The starting design is a 79-residue helical minibinder against an anti-sigma factor antagonist from Ignavibacteria bacterium. All structures and binding effects described here come from computation rather than experiment.

Target sequence: MTENEQITERLVDETLIVALSGQFTGGEESEAFQTVLQRALVNGSKTVVVDLERVAYINSSFIGGLLAAHTSISRKGGAIVLCNVPEALQQILHVTRLDNVFDSYSSVDEALDAHNNDQ

Starting design: SNHMSYEELARLSRRLLRRLDRLGDEDDRFVRFLRRLVRDQAEVLEEYRNNEQIRQLIAVIVSKVEKEVEEAEEEAEAQ

Co-folded model of the target and the binder:
């Protein structure tokens, strides 16, 4: 199934890596992302790494959805972490103090190292 | 209509904090997380009260928290 080429998934141990590309503004692409996150929740993934390297644009709806998914996964002891966060999103996270909620890393490998080393 | 004023957001935030206090088990990690989030948004709202773009973002964040509080209250009533 290649429903949405803006989203790719790969599983590394119990960590789901979700790479996003293009823009995410509340349409079908954002719904597809939420579906991926809900599937990760049902499947019991401990950590979801969201790779934003190729993201061109996001809006407040994306941030709200990310927060909602984080709260759901966090209730089960999991986490959503970010990597390759564009400068514009870093500014938004800082202003809203959501940088205290989402850990972010400069690469997927750093995110994996940080969460694999907890063992 | 979909724009919440500073006053509406401030009132909503205060109501949410009171609702979280009623749910308010200090040992509940999720309730503590929501309470901290609402307090942070109230502080951001005061700092950026004249910034419409930041105010709209706060409204989105607080609306998501309101949904989580509502679900937690429904679970508490079912028990």
């Amino acid at each position: 199934m290649t429903e949405n080429e803006q989203i790719t998934e790969r599983l590394v141990d119990e960590t789901l890596i979700v790479a996003l590309s293009g823009q995410f503004t509340g349409g079908e692409e954002s719904e597809a992302f939420q579906t991926v996150l809900q599937r990760a929740l049902v499947n019991g993934s401990k950590t979801v790494v969201v790779d934003l390297e190729r993201v061109a644009y996001i809006n407040s709806s994306f941030i709200g959805g990310l927060l909602a998914a984080h709260t759901s996964i966090s209730r089960k002891g999991g986490a959503i972490v970010l990597c390759n966060v564009p400068e514009a999103l870093q500014q938004i996270l800082h202003v809203t103090r959501l940088d205290n909620v989402f850990d972010s890393y400069s690469s997927v490998d750093e995110a994996l190292d940080a969460h694999n080393n907890d063992q | 209509s979909n724009h919440m004023s500073y006053e509406e957001l401030a009132r909503l935030s205060r109501r949410l904090l009171r609702r979280l206090d009623r749910l308010g088990d200090e040992d509940d990690r999720f309730v503590r997380f929501l309470r901290r989030l609402v307090r942070d948004q109230a502080e951001v709202l005061e700092e950026y009260r004249n910034n419409e773009q930041i105010r709209q973002l706060i409204a989105v964040i607080v609306s998501k928290v309101e949904k989580e509080v509502e679900e937690a209250e429904e679970e508490a009533e079912a028990q």

The binder's second helix runs from target T71 and R75 to V95, T96 and R97, where binder D40, E43 and E47 form salt bridges with the arginine. Its third helix lies across target S60, I63, L67, I92 and L98. Each variant is compared with the parent, the best design up to that point.

## Variant 1: L37V, Q41V

These second-helix mutations have a strongly negative predicted effect. In the parent, L37 rests against target L67, and Q41 hydrogen-bonds to the target T96 backbone. Valine is shorter and cannot form that side-chain bond, but the variant has no reliable pose to confirm either loss.

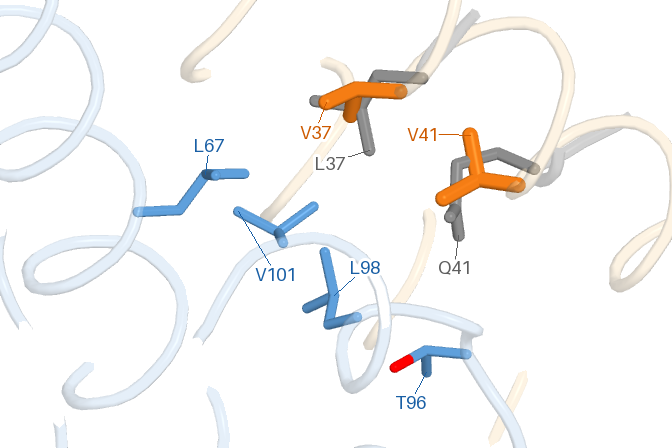
L37V and Q41V with target L67, T96, L98 and V101; old side chains are gray, new ones orange and target residues blue. These views use one predicted model apiece and draw its polar contacts as dashes; the description keeps to bonds found in a majority of the models.

## Variant 2: E47Y

Predicted affinity falls with E47Y. The glutamate's salt bridge to target R97 disappears, the tyrosine finds no lasting partner, and binder I61 loses contact with target T96. Either loss may contribute.

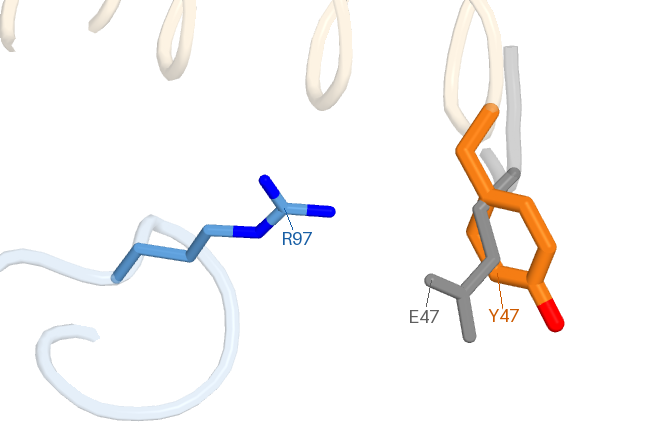
E47Y beside target R97.

## Variant 3: L37A, L57R

With L37A and L57R, the design is a much poorer predicted binder. The parent's L37 meets target L67, while L57 covers target S60, I63 and I92. Shrinking one leucine and putting a charge on a largely nonpolar patch are both plausible causes, though no dependable pose emerges.

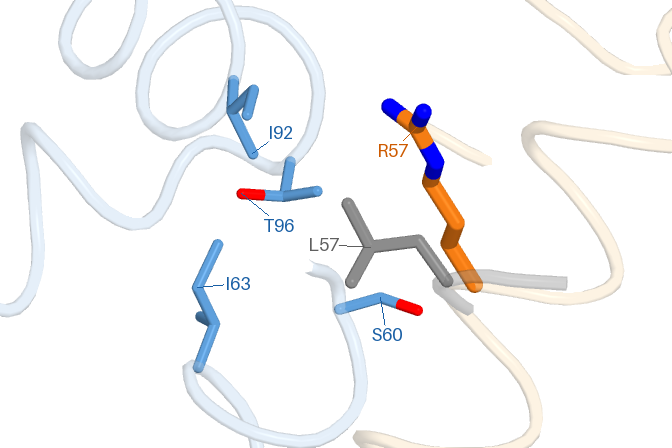
L57R with target S60, I63, I92 and T96.

## Variant 4: Y6A, F30Y, K64W

This variant is predicted to bind better and becomes the parent. Position 6, in the first helix, stays off the interface, and Y30 keeps the phenylalanine's contacts with target T71 and R75. In the third helix, K64 met only target G64, whereas W64 spreads over target L67, A68 and T71. Its broad ring is the likeliest source of the gain, although untested alone. The gain comes despite losing the E47 salt bridge and binder E68's hydrogen bond to target T71.

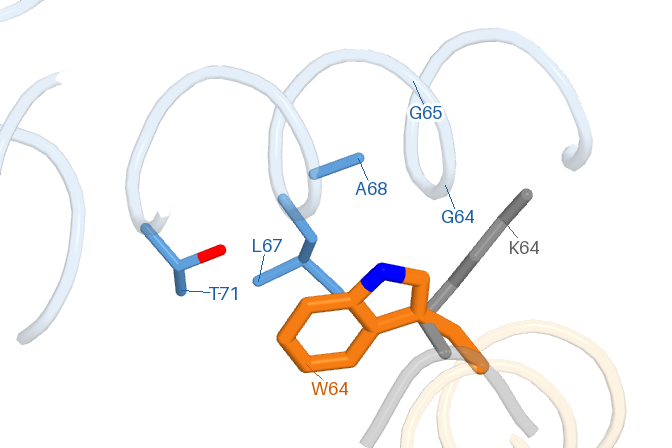
K64W with target G64, G65, L67, A68 and T71.

## Variant 5: E43A, E68Q

Predicted affinity is essentially unchanged by E43A and E68Q. Binder E43 gives up its salt bridge to target R97, and E68 its bridge to target R75. Both pairings appear dispensable, perhaps because water competes for these charges.

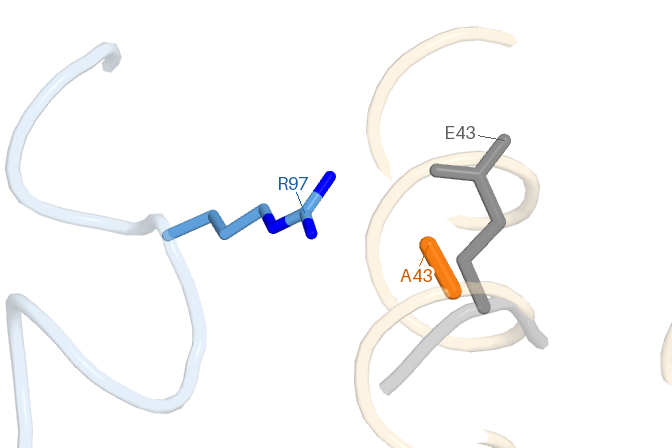
E43A beside target R97.

## Variant 6: D40L, E68S

The predicted effect of D40L with E68S is strongly negative. Binder L40 still lies against target R97 but cannot pair with its charge, and S68 drops the bridge to target R75. Since variant 5 tolerates the latter loss, D40L is the likelier cause. A restored bridge from binder E47 to target R97 does not compensate.

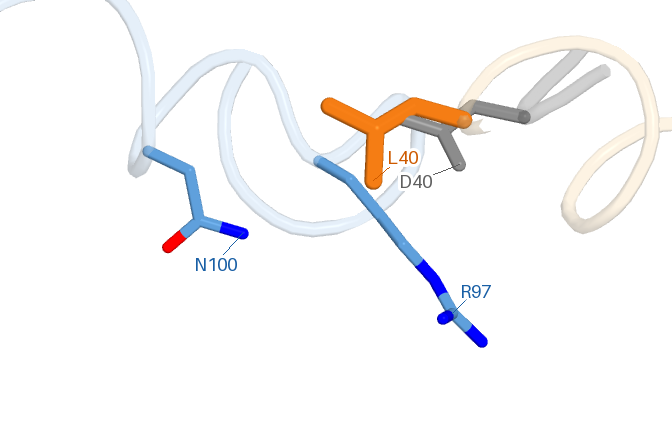
D40L with target R97 and N100.

## Variant 7: L37H, Q41M, V44A

These mutations yield a poorer predicted binder. H37 reaches target R97 and L98, where leucine only grazed L67 and L98. However, M41 loses the hydrogen bond to the target T96 backbone, and A44 retains only V95 of the target V95–R97 stretch. A looser grip on that stretch may explain the decline.

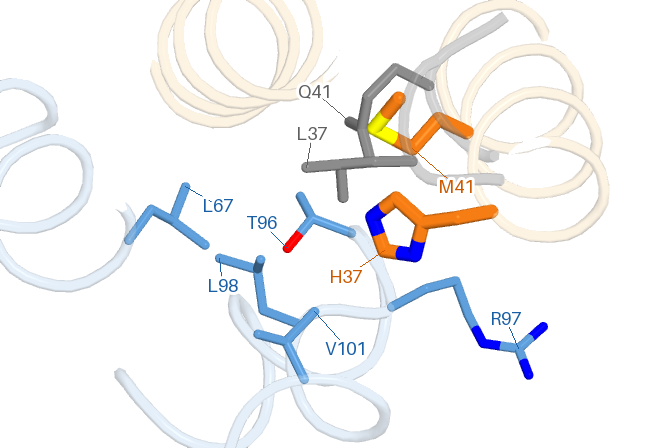
L37H and Q41M with target L67, T96, R97, L98 and V101.

## Variant 8: E68A

Alone, E68A has a neutral predicted effect. The third-helix glutamate's bridge to target R75 goes, and binder E75 pairs with that arginine instead. Position 68 therefore seems not to need an acid.

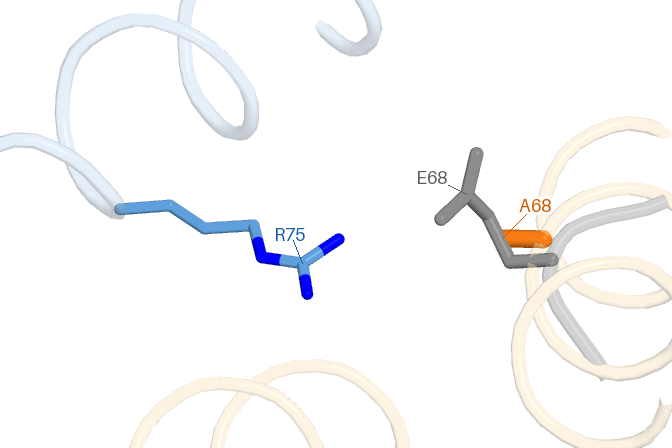
E68A beside target R75.

## Variant 9: Y30R, D40I, V44L

Together these mutations are predicted to bind worse than the parent. R30 leaves target T71 and R75, possibly repelled by the latter. I40 touches target R97 without a salt bridge, and L44 keeps only target T96 of the valine's partners. The individual costs cannot be separated, but a nonpolar residue at 40 again accompanies a decline.

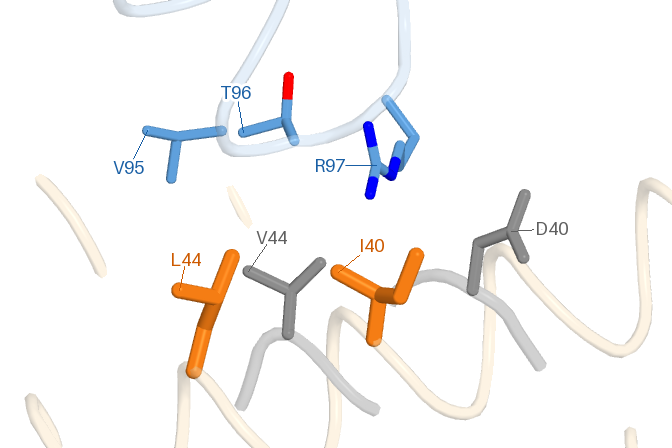
V44L and D40I with target V95, T96 and R97.

## Variant 10: Y30F, Q41R, V60G

Predicted affinity falls for this combination. The binder shifts, carrying F30 from target T71 and R75 to R97, L98 and V101, and bringing binder R19 near the like-charged target R75. R41 loses the bond to target T96, and G60 only skims target S60, where valine rested. Glycine may also destabilize the third helix.

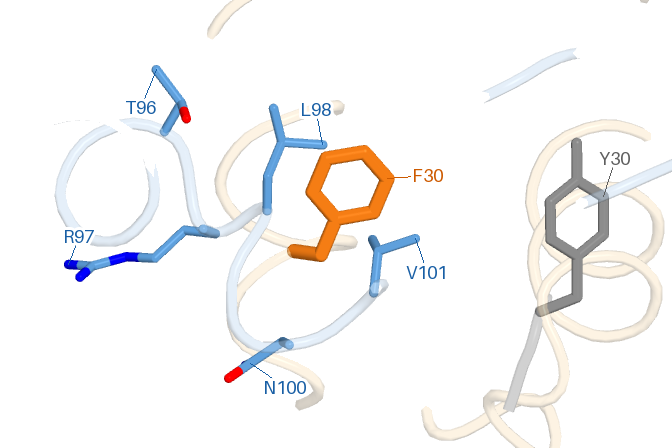
Y30F, with the old binder laid onto the new pose, beside target T96, R97, L98, N100 and V101.

## Variant 11: D21E, V38A, Q41N

The predicted effect here is negative. Binder positions 21 and 38 make no persistent target contact before or after. N41 keeps an amide but is apparently too short to bond to the target T96 backbone, and binder W64 also loses target T71.

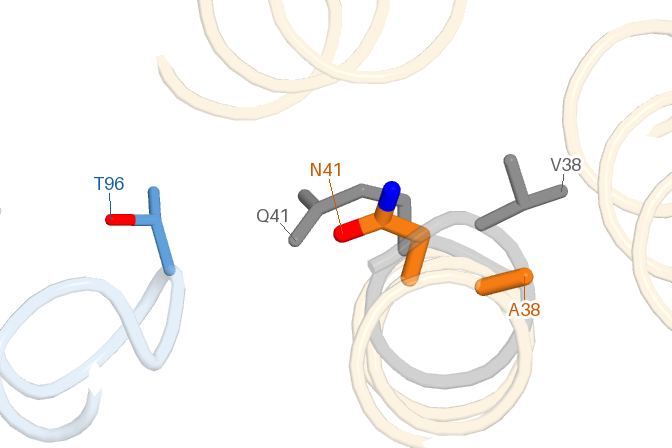
Q41N and V38A near target T96.

## Variant 12: Y48S

Y48S makes a poorer predicted binder. The tyrosine, in the loop between the second and third helices, covers target V95, which serine does not reach. Lost nonpolar burial probably explains the drop, which occurs even though binder E47 regains its bridge to target R97.

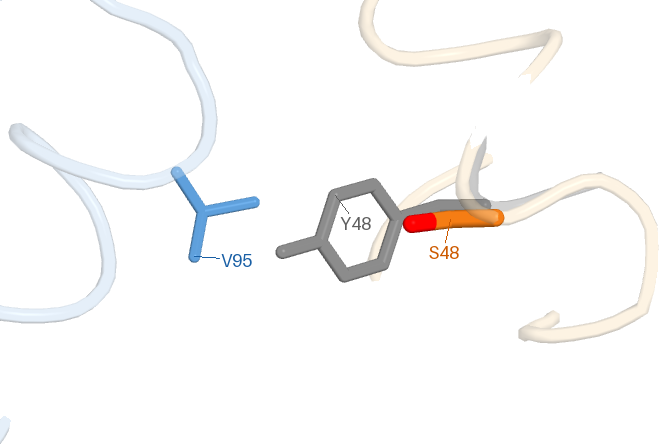
Y48S beside target V95.

## Variant 13: Y30H, V60A

Predicted affinity rises with Y30H and V60A, and both are carried forward. H30 stays against target T71 and hydrogen-bonds to target R75, while A60 keeps the valine's contact with target S60. Binder F33 and I61 newly reach target H70 and I63, respectively. Smaller side chains may let the helices settle closer, but neither mutation is isolated.

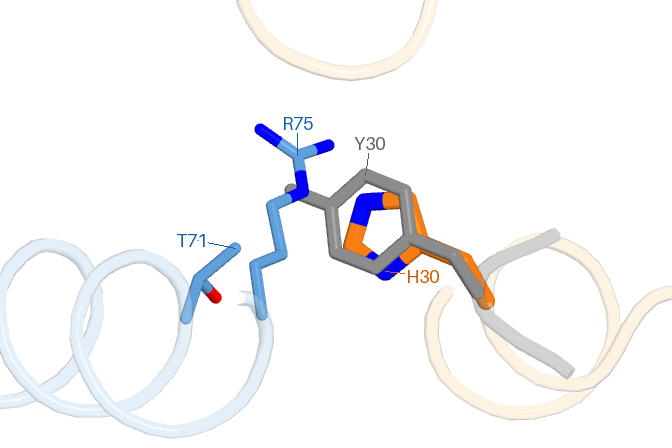
Y30H with target T71 and R75.

## Variant 14: L57Y

L57Y gives a better predicted binder and the next parent. The leucine touched target S60, I92 and T96; the tyrosine spans target N59, S60, I63 and I92. Binder Q53 also gains contact with target I92. Broader coverage by the ring probably accounts for the gain, which comes even as binder H30 loses its hydrogen bond to target R75.

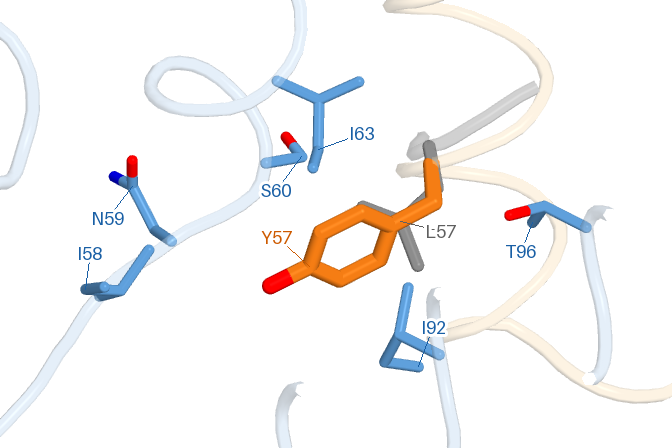
L57Y with target I58, N59, S60, I63, I92 and T96.

## Variant 15: H30T

H30T leaves predicted affinity about level, so histidine stays. The threonine leaves target T71 and only brushes target R75, while binder F33 takes up the T71 contact. A ring at position 30 seems optional in this parent.

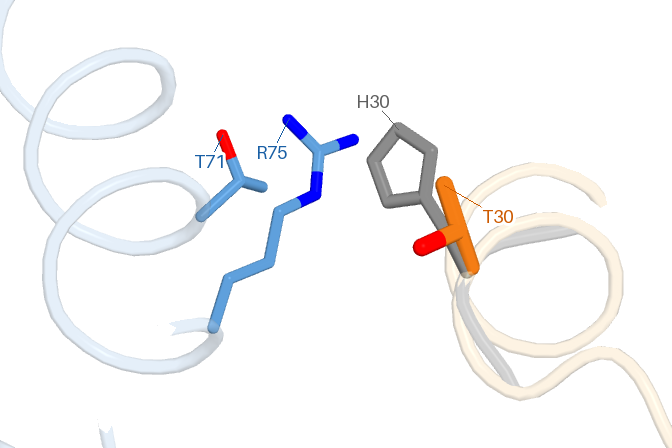
H30T with target T71 and R75.

## Variant 16: Q53K, W64F

This pair is predicted to bind about as well as the parent and is not retained. K53 largely withdraws from target I92, while F64 preserves the tryptophan's contacts with target L67 and A68. The smaller aromatic ring appears sufficient.

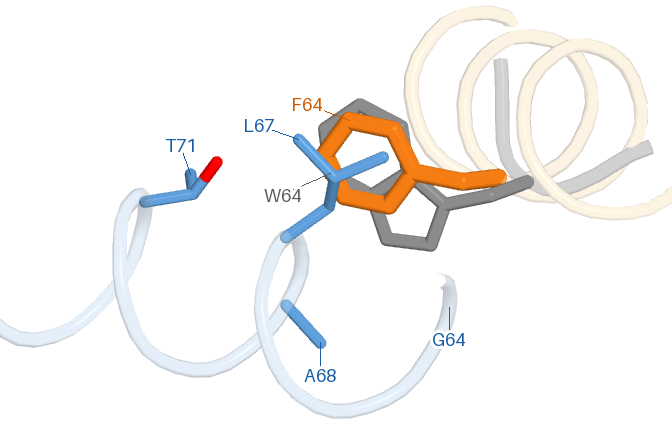
W64F with target G64, L67, A68 and T71.

## Variant 17: Q41R, I54V

Predicted affinity falls with Q41R and I54V. V54 still meets target V95, and R41 keeps the backbone bond to target T96 while adding one to R97. However, binder D40 loses its salt bridge to target R97. The new positive charge may disturb that pairing; backbone bonding alone evidently does not suffice.

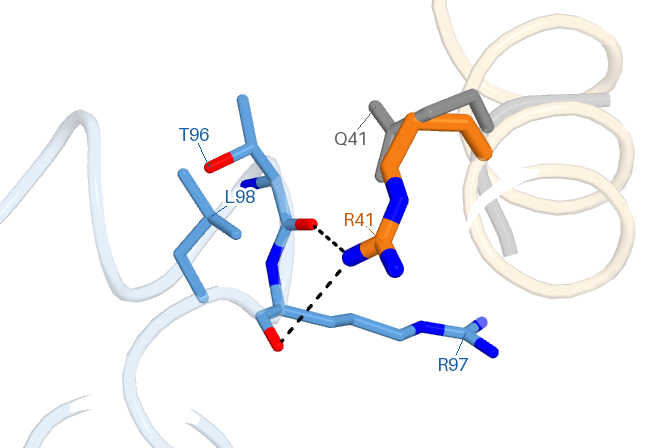
Q41R with target T96, R97 and L98.

## Variant 18: Y57F

The predicted effect of Y57F is negligible, and tyrosine is kept. Phenylalanine covers the same target residues, N59, S60, I63 and I92, suggesting that the ring matters more than the hydroxyl.

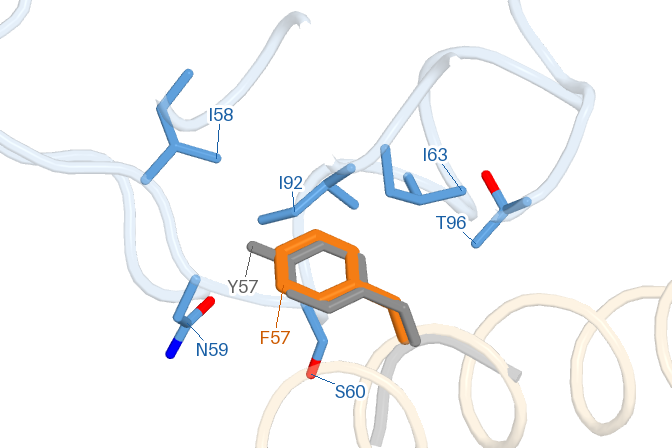
Y57F with target I58, N59, S60, I63, I92 and T96.

## The final design and the target's preferences

The best design is variant 14, carrying Y6A, F30H, L57Y, V60A and K64W. It is predicted to bind much better than the starting design, and its interface is modelled with confidence.

Final design: SNHMSAEELARLSRRLLRRLDRLGDEDDRHVRFLRRLVRDQAEVLEEYRNNEQIRQYIAAIVSWVEKEVEEAEEEAEAQ

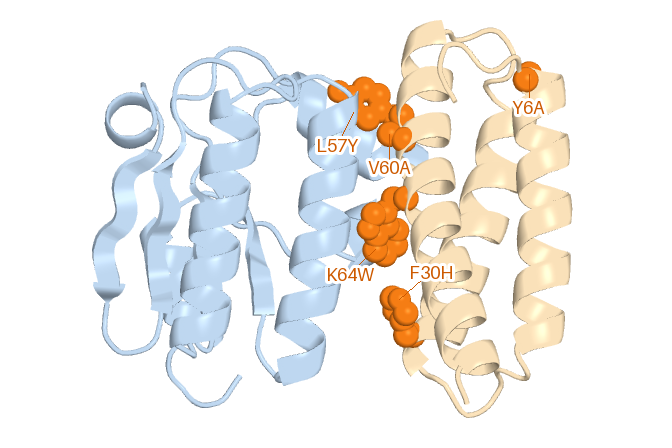
The final complex, with the target pale blue, the binder pale orange and side chains that differ from the start as orange spheres.

The predictions favor aromatic rings on the binder's third helix: tyrosine or phenylalanine at 57 over target I63 and I92, and tryptophan or phenylalanine at 64 over target L67 and A68. Between them sit a small A60 and a nonpolar I61, although the latter is never varied. Target V95 is best kept covered by binder Y48, with V44 and I54 alongside.

Among polar contacts, the predictions favor binder D40 paired with target R97 and Q41 bonded to the target T96 backbone. Every variant changing either scores a poorer predicted outcome, though always with other mutations present. The binder's acids at 43 and 68 appear expendable, and position 30 accepts histidine or threonine. The modelled results argue against serine at 48 and tyrosine at 47 and, less directly, against a nonpolar residue at 40, replacing L37, or arginine at 30, 41 or 57.